The binder, a nanobody, covers a largely helical surface of an HMG box domain-containing protein from Stentor coeruleus. The site combines a loop near the target's N-terminus, a helix bearing both nonpolar and charged side chains, and one side of a later helix. Structures and outcomes here are all computed rather than measured, so every verdict on binding is a prediction drawn from a modelled interface.

Target sequence: MKAPKKPLSAFMIFSIEKRQDVAQEHPEFRANDILKTIALMWKNMSDDEKHVYNQLQKEGRQAYEQEIAVYNQKNMNANIRATNNQRGNDDDSDDYDAC

Starting nanobody: QVKLQESGGGLVQPGESLTLSCAVSVRLDSDYGYGWYRQAPGKQREMVASIISGYVKLYLDSVKGRFTVSRDNTKNTVKLQMNSLKPEDTAIYYCNADYIDGWIFPDYWGQGTQVTVSS

Modelled complex:
């Protein structure tokens, strides 16, 4: 099981939403030019305009926190099972009723 | 390399529903955003819906409440449920995979599927 990906920032969410629009409006732009344009758009946005992206970031963080908790529990359980299997394998698969 | 193939387009009446499906040639990967764009004749291509990092969903304002994007990791598919379709939803719909942490262009795109909502 792969570790969950860290949540995106509000700016990253905005960037993903806007990159195609900027690229289409400026076909001559290279990736760095697109990034600069999006960064300027974000900087000039009001707090009210940014609010939707801050809310999406909070939702993503909550989902990540749930996923990382499950991942950590499964990783802990897998380590416990591996330790038990290793101990059992060392003692053979036969029962240990011997003293 | 990622290959994307759309299906489920067609001709429908206003108010009807349609489900688009996108088959992804590789296992769905949290490093990509998967989404749907559309392009009507004479207009620029626009994002309709996207799933980013597997849990953040973005929607075009005009489709919020009518369209739902989802993904199925076991079938490696991305779906767009389109309800209450309107003539202005008429477009070619493209599936897209965009590398989330990088500024990589071009993105991976499907060939598109036509959706037509007759008036």
């Amino acid at each position: 099981m792969k570790a969950p990906k860290k949540p995106l920032s509000a700016f990253m969410i905005f960037s993903i939403e806007k990159r195609q629009d900027v690229a289409q409006e400026h076909p001559e732009f290279r990736a760095n030019d697109i990034l600069k344009t999006i960064a300027l758009m974000w900087k000039n946005m009001s707090d009210d305009e940014k609010h939707v992206y801050n809310q999406l970031q909070k939702e993503g963080r909550q989902a990540y926190e749930q996923e990382i908790a499950v991942y950590n529990q499964k990783n802990m359980n897998a380590n416990i099972r591996a330790t038990n299997n290793q101990r059992g394998n060392d003692d053979d698969s036969d029962d240990y009723d011997a003293c | 390399q990622v290959k994307l193939q759309e299906s489920g387009g067609g001709l429908v009446q206003p108010g009807e529903s349609l489900t688009l499906s996108c088959a992804v040639s590789v296992r769905l990967d949290s490093d990509y955003g998967y989404g749907w764009y559309r392009q009507a004749p004479g207009k620029q291509r626009e994002m309709v819906a996207s799933i980013i990092s597997g849990y953040v969903k973005l929607y075009l304002d005009s489709v919020k409440g009518r369209f739902t994007v989802s993904r199925d990791n076991t079938k490696n598919t991305v779906k767009l449920q389109m309800n209450s379709l309107k003539p202005e939803d008429t477009a070619i719909y493209y599936c897209n995979a965009d590398y989330i942490d990088g500024w990589i262009f071009p993105d991976y795109w499907g060939q598109g599927t036509q959706v037509t909502v007759s008036s």

Residues are numbered sequentially along each chain, without an antibody numbering scheme. At the start, the binder's CDR1 meets target Lys5, its CDR2 lies across target Leu8, Ile13, Ile16 and the later helix, and its CDR3 sits around target Ile16 and Arg19. Framework residues cover target Glu17, Gln20 and Gln24. Each step makes substitutions in the best binder so far, called the parent, and is judged against it.

## Step 1: CDR1 and CDR2

Asp29Arg + Ile52Leu + Leu58Gln underperforms the parent by a wide margin in silico. In the parent, Ile52 rests on target Leu8 and Ile16, Leu58 lies against target Ile13 and Glu17, and Asp29 grazes target Lys2. Polar glutamine may cover target Ile13 poorly, but the variant cannot be placed reliably and no substitution is isolated. The starting design remains the parent.

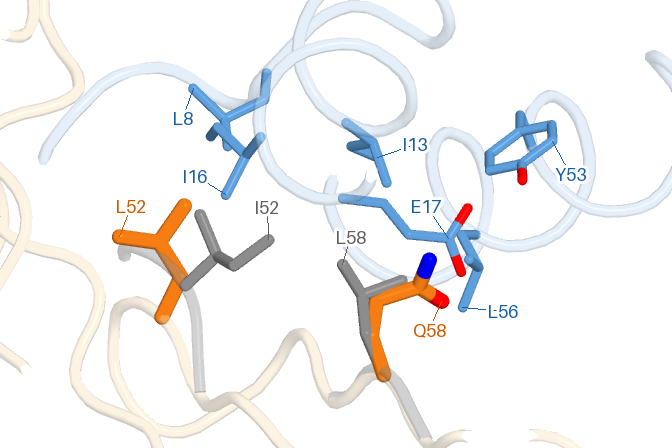
Leu58Gln and Ile52Leu are overlaid on the parent's pose near target Leu8, Ile13, Ile16 and Glu17, with old side chains gray, new ones orange and target residues blue. Each close-up shows one of several predicted models, with close polar atoms joined by dashes; only those that persist from model to model count as bonds in the text.

## Step 2: positions 55, 58 and 100

With Tyr55Phe + Leu58Asn + Ile100Ser, predicted affinity is lower. The parent's Tyr55 hydrogen-bonds to the backbone of target Lys5, which a phenylalanine side chain cannot do. The other substitutions put small polar groups where the binder covers target Ile13, Leu8 and Ile16. Any of these could matter, though the new binding geometry is uncertain. None is kept.

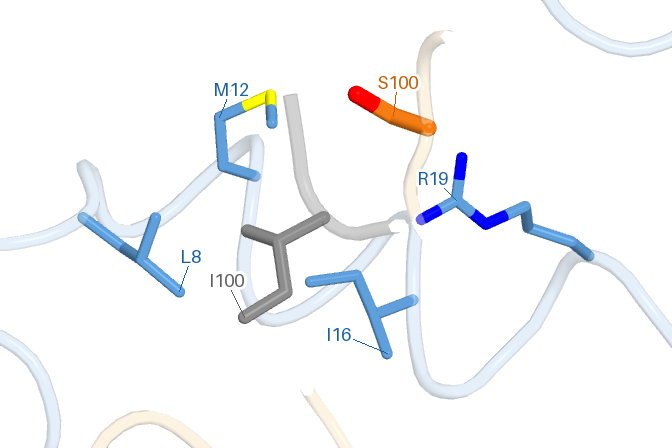
Ile100Ser is laid onto the parent's pose beside target Leu8, Met12, Ile16 and Arg19.

## Step 3: positions 54 and 101

Gly54Tyr + Asp101Ser makes the modelled interaction stronger. Binder Gly54 has no steady partner, and the tyrosine only brushes target Glu67, while Ser101 gives up the aspartate's salt bridge to target Lys5. Elsewhere, binder Ile52 takes over contact with target Ile13 from Leu58, and binder Phe105 reaches target Ala31. These small changes do not clearly explain the gain. Both substitutions carry forward.

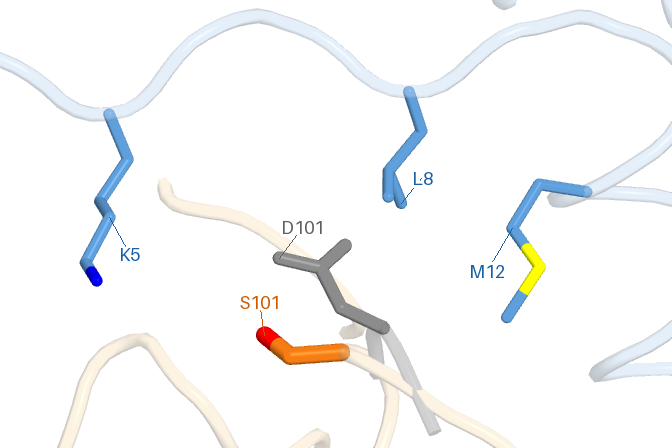
Asp101Ser is shown with target Lys5, Leu8 and Met12.

## Step 4: positions 53, 98 and 100

Ser53Pro + Asp98Leu + Ile100Leu outperforms the parent in silico and replaces it. Binder position 98 exchanges a salt bridge with target Arg19 for packing against both that arginine and target Ile16. Leucine plausibly suits this spot because arginine offers a hydrocarbon stem as well as a charge. Pro53 still skims target Leu8, and Leu100 keeps the contact with target Ile16.

The binder also shifts. Its Tyr54 now hydrogen-bonds to the backbone of target Lys5 and lies against target Pro7 and Tyr64, while its Ser30, Tyr55 and Trp103 lose packing on target Lys5, Ala63 and Ser15, respectively. The gain cannot be assigned to one substitution.

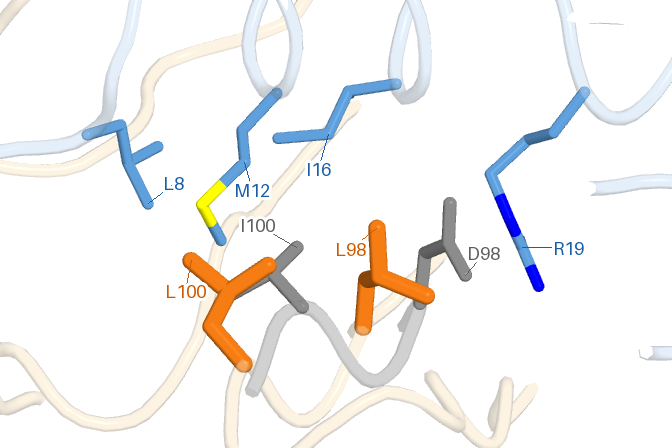
Ile100Leu and Asp98Leu appear with target Leu8, Met12, Ile16 and Arg19.

## Step 5: along CDR3

Predicted affinity is much lower for Leu98Asp + Leu100Ile + Trp103Glu + Phe105Met. In the parent, both leucines touch target Ile16, whereas Trp103 and Phe105 have only glancing contact with target Leu35 and Arg19, respectively. Losing the Leu98 packing is one possible cause, but without a dependable model of the complex it cannot be separated from the rest. The parent stands.

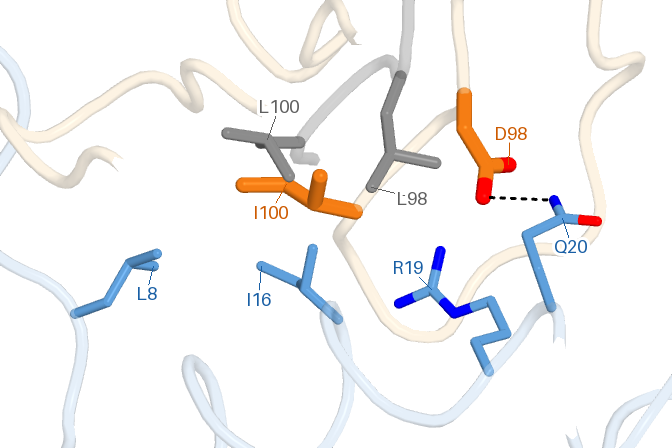
Leu100Ile and Leu98Asp are drawn near target Leu8, Ile16, Arg19 and Gln20.

## Step 6: positions 54, 59 and 98

Tyr54Thr + Tyr59Leu + Leu98Asn greatly weakens the modelled interaction and is dropped. The parent's Tyr54 spans the target's N-terminal loop and later helix, its Leu98 covers target Ile16 and Arg19, and its Tyr59 has no stable contact. No convincing pose emerges, but threonine is probably too short for that span, and asparagine may be too polar to stand in for leucine.

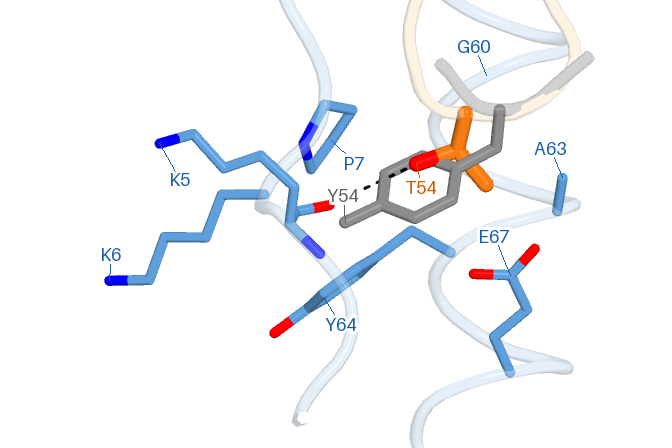
Tyr54Thr is shown among target Lys5, Pro7, Ala63, Tyr64 and Glu67.

## Step 7: positions 53, 56 and 107

In silico, Pro53Phe + Val56Met + Asp107Gln underperforms badly, leaving the parent in place. Binder Pro53 lightly touches target Leu8 and Val56 sits on target Leu56, so larger side chains could crowd them. Glutamine also lacks the charge with which binder Asp107 pairs with target Arg19. Both explanations are tentative, since the variant's placement is unresolved.

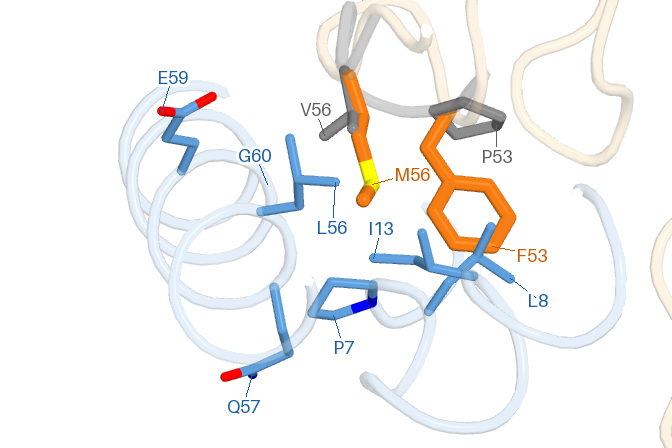
Val56Met and Pro53Phe are superimposed on the parent's pose near target Pro7, Leu8, Leu56 and Gly60.

## Step 8: position 58

Leu58Ile alone gives a much lower predicted affinity and is not adopted. The leucine contacts target Ile13, and the isoleucine keeps that contact while adding target Glu17, so the contacts do not account for the loss. Branching closer to the backbone may fit poorly among this parent's neighbouring side chains.

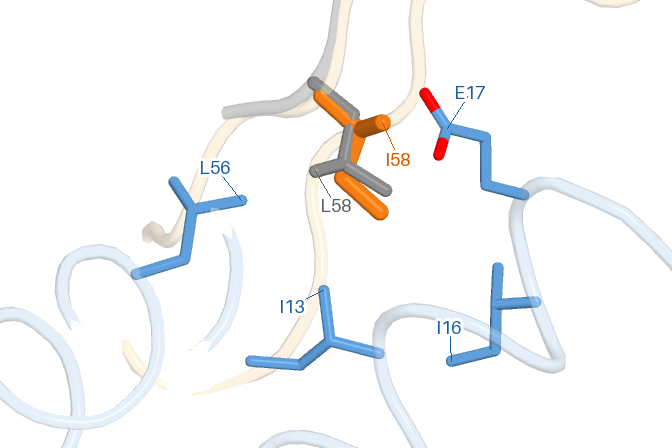
Leu58Ile appears beside target Ile13, Ile16, Glu17 and Leu56.

## Step 9: all three CDRs

The modelled interaction gets far weaker with Ser30Thr + Tyr54Phe + Leu100His. Phenylalanine retains the ring of binder Tyr54 but lacks the hydroxyl, its likely link to the backbone of target Lys5. Histidine brings polarity where Leu100 meets target Ile16, while Ser30 is only marginally in contact with target Lys5. The variant has no trustworthy pose, so the cause stays open, and the parent is retained.

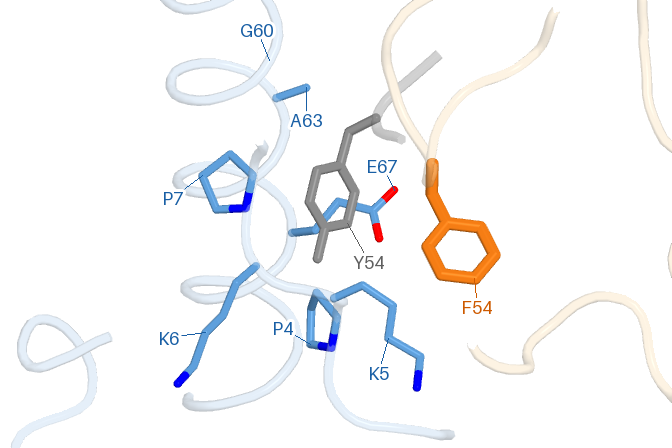
Tyr54Phe is drawn with target Pro4, Lys5, Pro7, Ala63 and Glu67.

## Step 10: position 30

Ser30Asn raises predicted affinity and becomes part of the parent. The side chain merely trades a faint contact with target Lys5 for one with target Glu67. New packing appears elsewhere, with binder Tyr54 on target Gly60, binder Val56 on target Glu59 and binder Leu100 on target Leu8. The benefit therefore seems indirect, perhaps from a small settling of the loops.

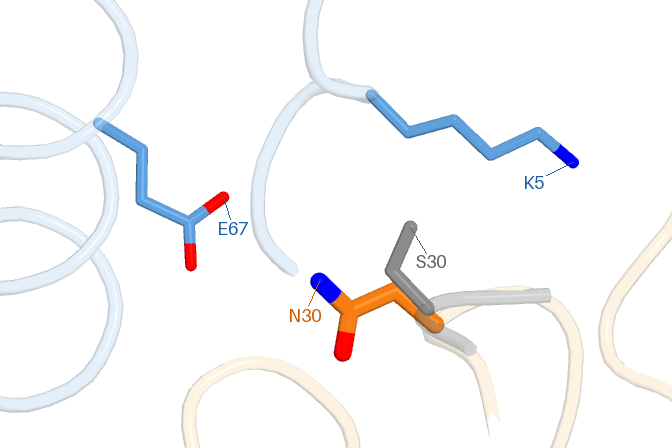
Ser30Asn is shown with target Lys5 and Glu67.

## Step 11: charges in CDR3

Leu98Arg + Leu100Arg + Asp107Ser heavily underperforms in silico and is discarded. The parent's leucines cover target Leu8, Ile16 and Arg19, and its Asp107 forms a salt bridge with that arginine. Adding positive charges while removing a negative one probably ill suits this nonpolar and basic patch, though no reliable structure shows how.

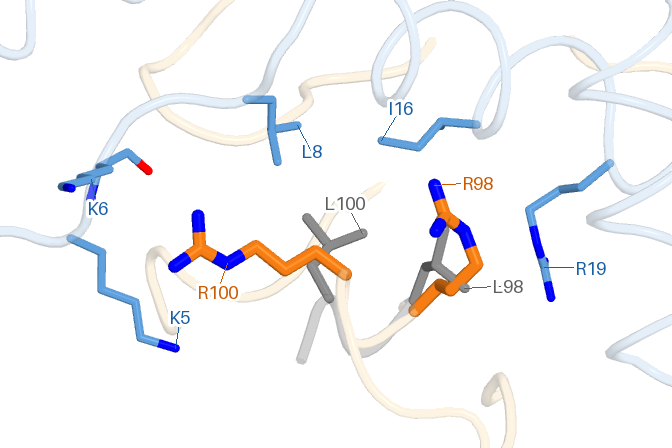
Leu100Arg and Leu98Arg are overlaid on the parent's pose by target Lys5, Leu8, Ile16 and Arg19.

## Step 12: smaller side chains at 54 and 98

For Tyr54Gly + Leu98Ala, predicted affinity is far lower. Glycine removes the ring that lies against target Lys5, Pro7, Gly60, Ala63, Tyr64 and Glu67, and alanine shortens the reach toward target Ile16 and Arg19. Lost packing is the natural inference, although the complex is not modelled with confidence. The parent keeps both larger residues.

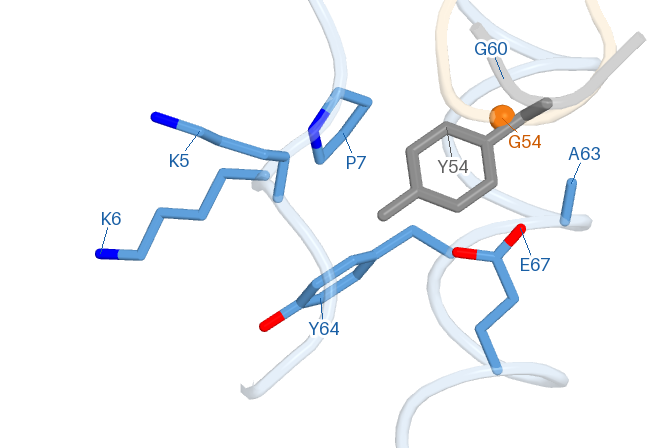
Tyr54Gly appears among target Lys5, Pro7, Gly60, Ala63, Tyr64 and Glu67.

## Step 13: position 54

Tyr54Arg leaves the modelled interaction much weaker. Arginine preserves the hydrogen bond to the backbone of target Lys5 and adds a salt bridge to target Glu67, but the tyrosine's broad packing disappears. Binder Val56 and Leu100 also lose target Glu59 and Leu8, while binder Trp103 and Ile104 pick up target Met12 and Ala31. A charge pair apparently cannot replace the ring's fit, and Tyr54 stays.

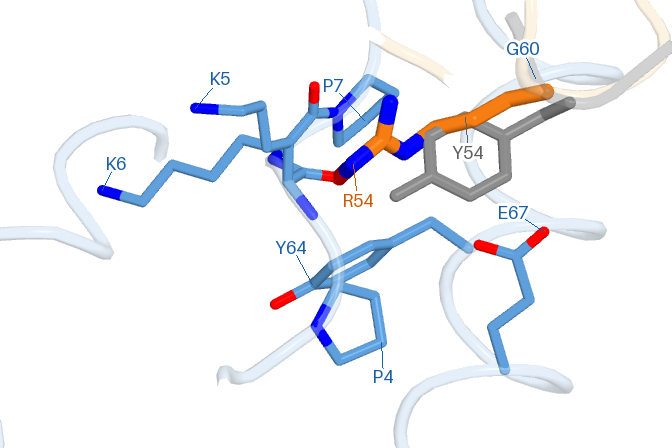
Tyr54Arg is shown with target Lys5, Pro7, Gly60, Tyr64 and Glu67.

## Step 14: position 98

On its own, Leu98Arg underperforms by a large margin in silico. The leucine's packing on target Ile16 and Arg19 gives way to a hydrogen bond with the Ile16 backbone, and the new positive charge sits close to Arg19. Contacts with target Glu59 and Leu8 again vanish as one with target Ala31 appears. Repulsion and lost nonpolar cover probably outweigh the hydrogen bond, and the parent keeps Leu98.

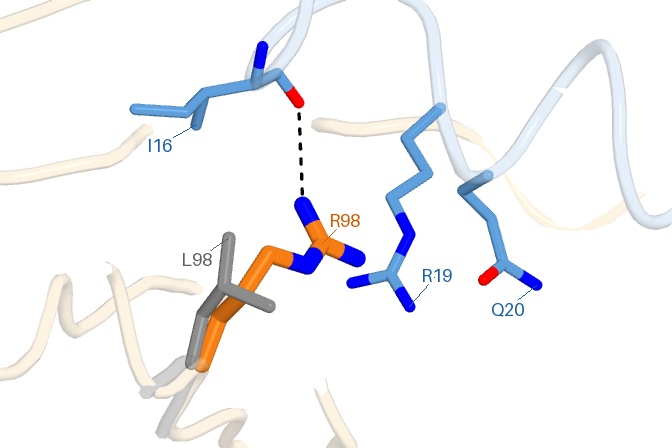
Leu98Arg is drawn next to target Ile16, Arg19 and Gln20.

## Step 15: positions 56 and 98

Val56Arg + Leu98Ile sharply lowers predicted affinity and is set aside. Binder Val56 lies on target Leu56 and Glu59, where arginine might pair with the acid but could be too bulky. Isoleucine stays nonpolar, yet may not match the fit of Leu98 against target Ile16 and Arg19. With the pose in doubt, neither can be singled out.

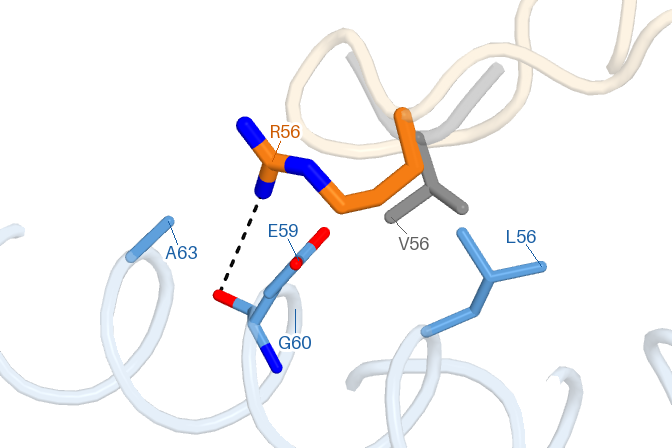
Val56Arg appears near target Leu56, Glu59, Gly60 and Ala63.

## Step 16: position 107

With Asp107His, the modelled interaction gets weaker. The salt bridge to target Arg19 is lost, and histidine only grazes target Gln20. Binder Leu98 also loses its packing on that arginine, and binder Leu100 comes off target Leu8. The aspartate, which is retained, may both balance the arginine's charge and hold it where Leu98 can reach it.

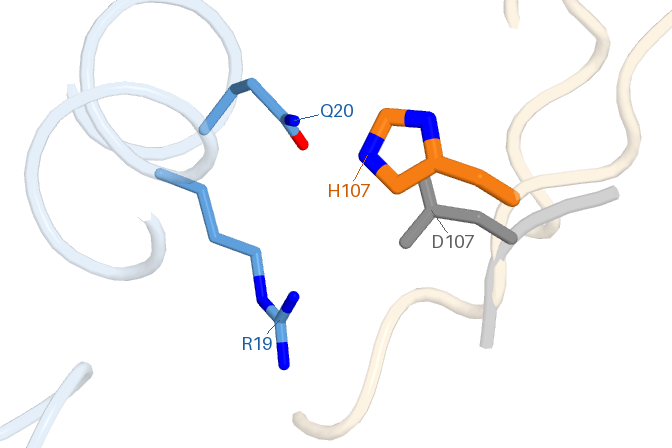
Asp107His is shown beside target Arg19 and Gln20.

## Step 17: CDR2 and position 105

Ile52Leu + Lys57Thr + Leu58Ile + Phe105Trp outperforms the parent in silico, and all four substitutions are kept. Where binder Phe105 hardly reaches target Arg19, tryptophan lies on target Met12, Ser15 and Ile16 and makes a backbone hydrogen bond with Arg19. Leu52 keeps the contacts with target Leu8, Ile13 and Ile16, and Thr57 stays at the fringe of target Leu56. Position 58 moves from target Ile13 to Glu17, and binder Val56 loses target Glu59.

The tryptophan is a plausible source of the gain, but it is not tested alone. Leu58Ile, very costly by itself in step 8, is either offset here or better accommodated.

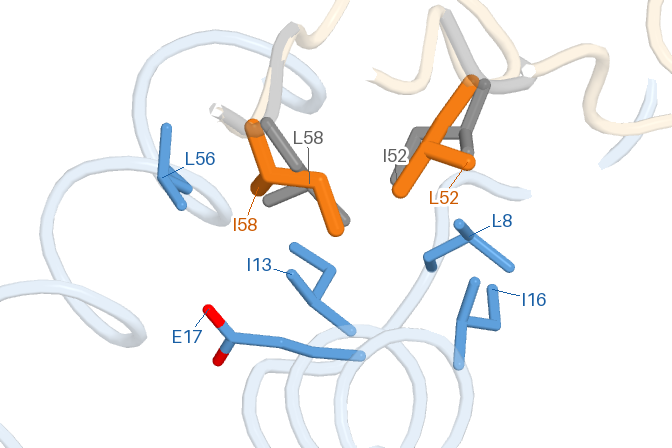
Ile52Leu and Leu58Ile are drawn with target Leu8, Ile13, Ile16, Glu17 and Leu56.

## What the predictions favor

The best design is the product of step 17, with a confidently modelled interface and a far higher predicted affinity than the start. It carries Ser30Asn + Ile52Leu + Ser53Pro + Gly54Tyr + Lys57Thr + Leu58Ile + Asp98Leu + Ile100Leu + Asp101Ser + Phe105Trp.

Final nanobody: QVKLQESGGGLVQPGESLTLSCAVSVRLDNDYGYGWYRQAPGKQREMVASILPYYVTIYLDSVKGRFTVSRDNTKNTVKLQMNSLKPEDTAIYYCNALYLSGWIWPDYWGQGTQVTVSS

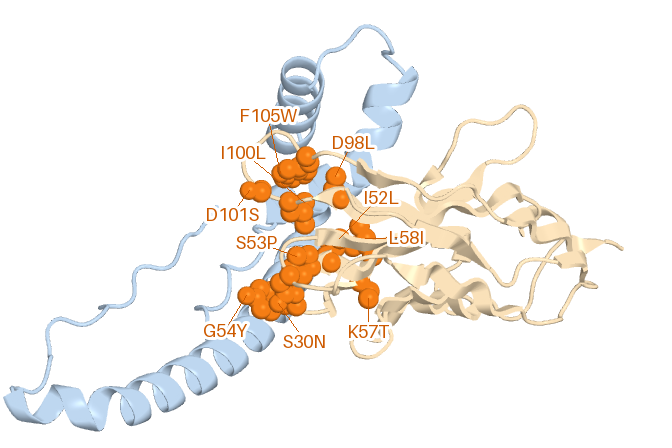
The final complex shows the target in pale blue and the binder in pale orange, with side chains that differ from the start as orange spheres.

Single substitutions give the clearest guidance. The predictions favor tyrosine at binder position 54, bridging the target's N-terminal loop and later helix; leucine at 98, over target Ile16 and Arg19; and aspartate at 107, paired with that arginine. Asparagine at 30 also helps, apparently indirectly.

Grouped substitutions suggest nonpolar cover for the target's Leu8, Met12, Ile13 and Ile16 patch, supplied by leucines at binder positions 52 and 100 and tryptophan at 105, with a compact valine at 56 on target Leu56. The salt bridge from binder Asp31 to target Lys5 and the framework contacts are present at both start and finish, but are untested.

The models argue against positive charge beside target Arg19, against shrinking binder positions 54 and 98 together, and against trading broad packing for an isolated salt bridge or hydrogen bond. Even swapping leucine for isoleucine needs checking in each new background.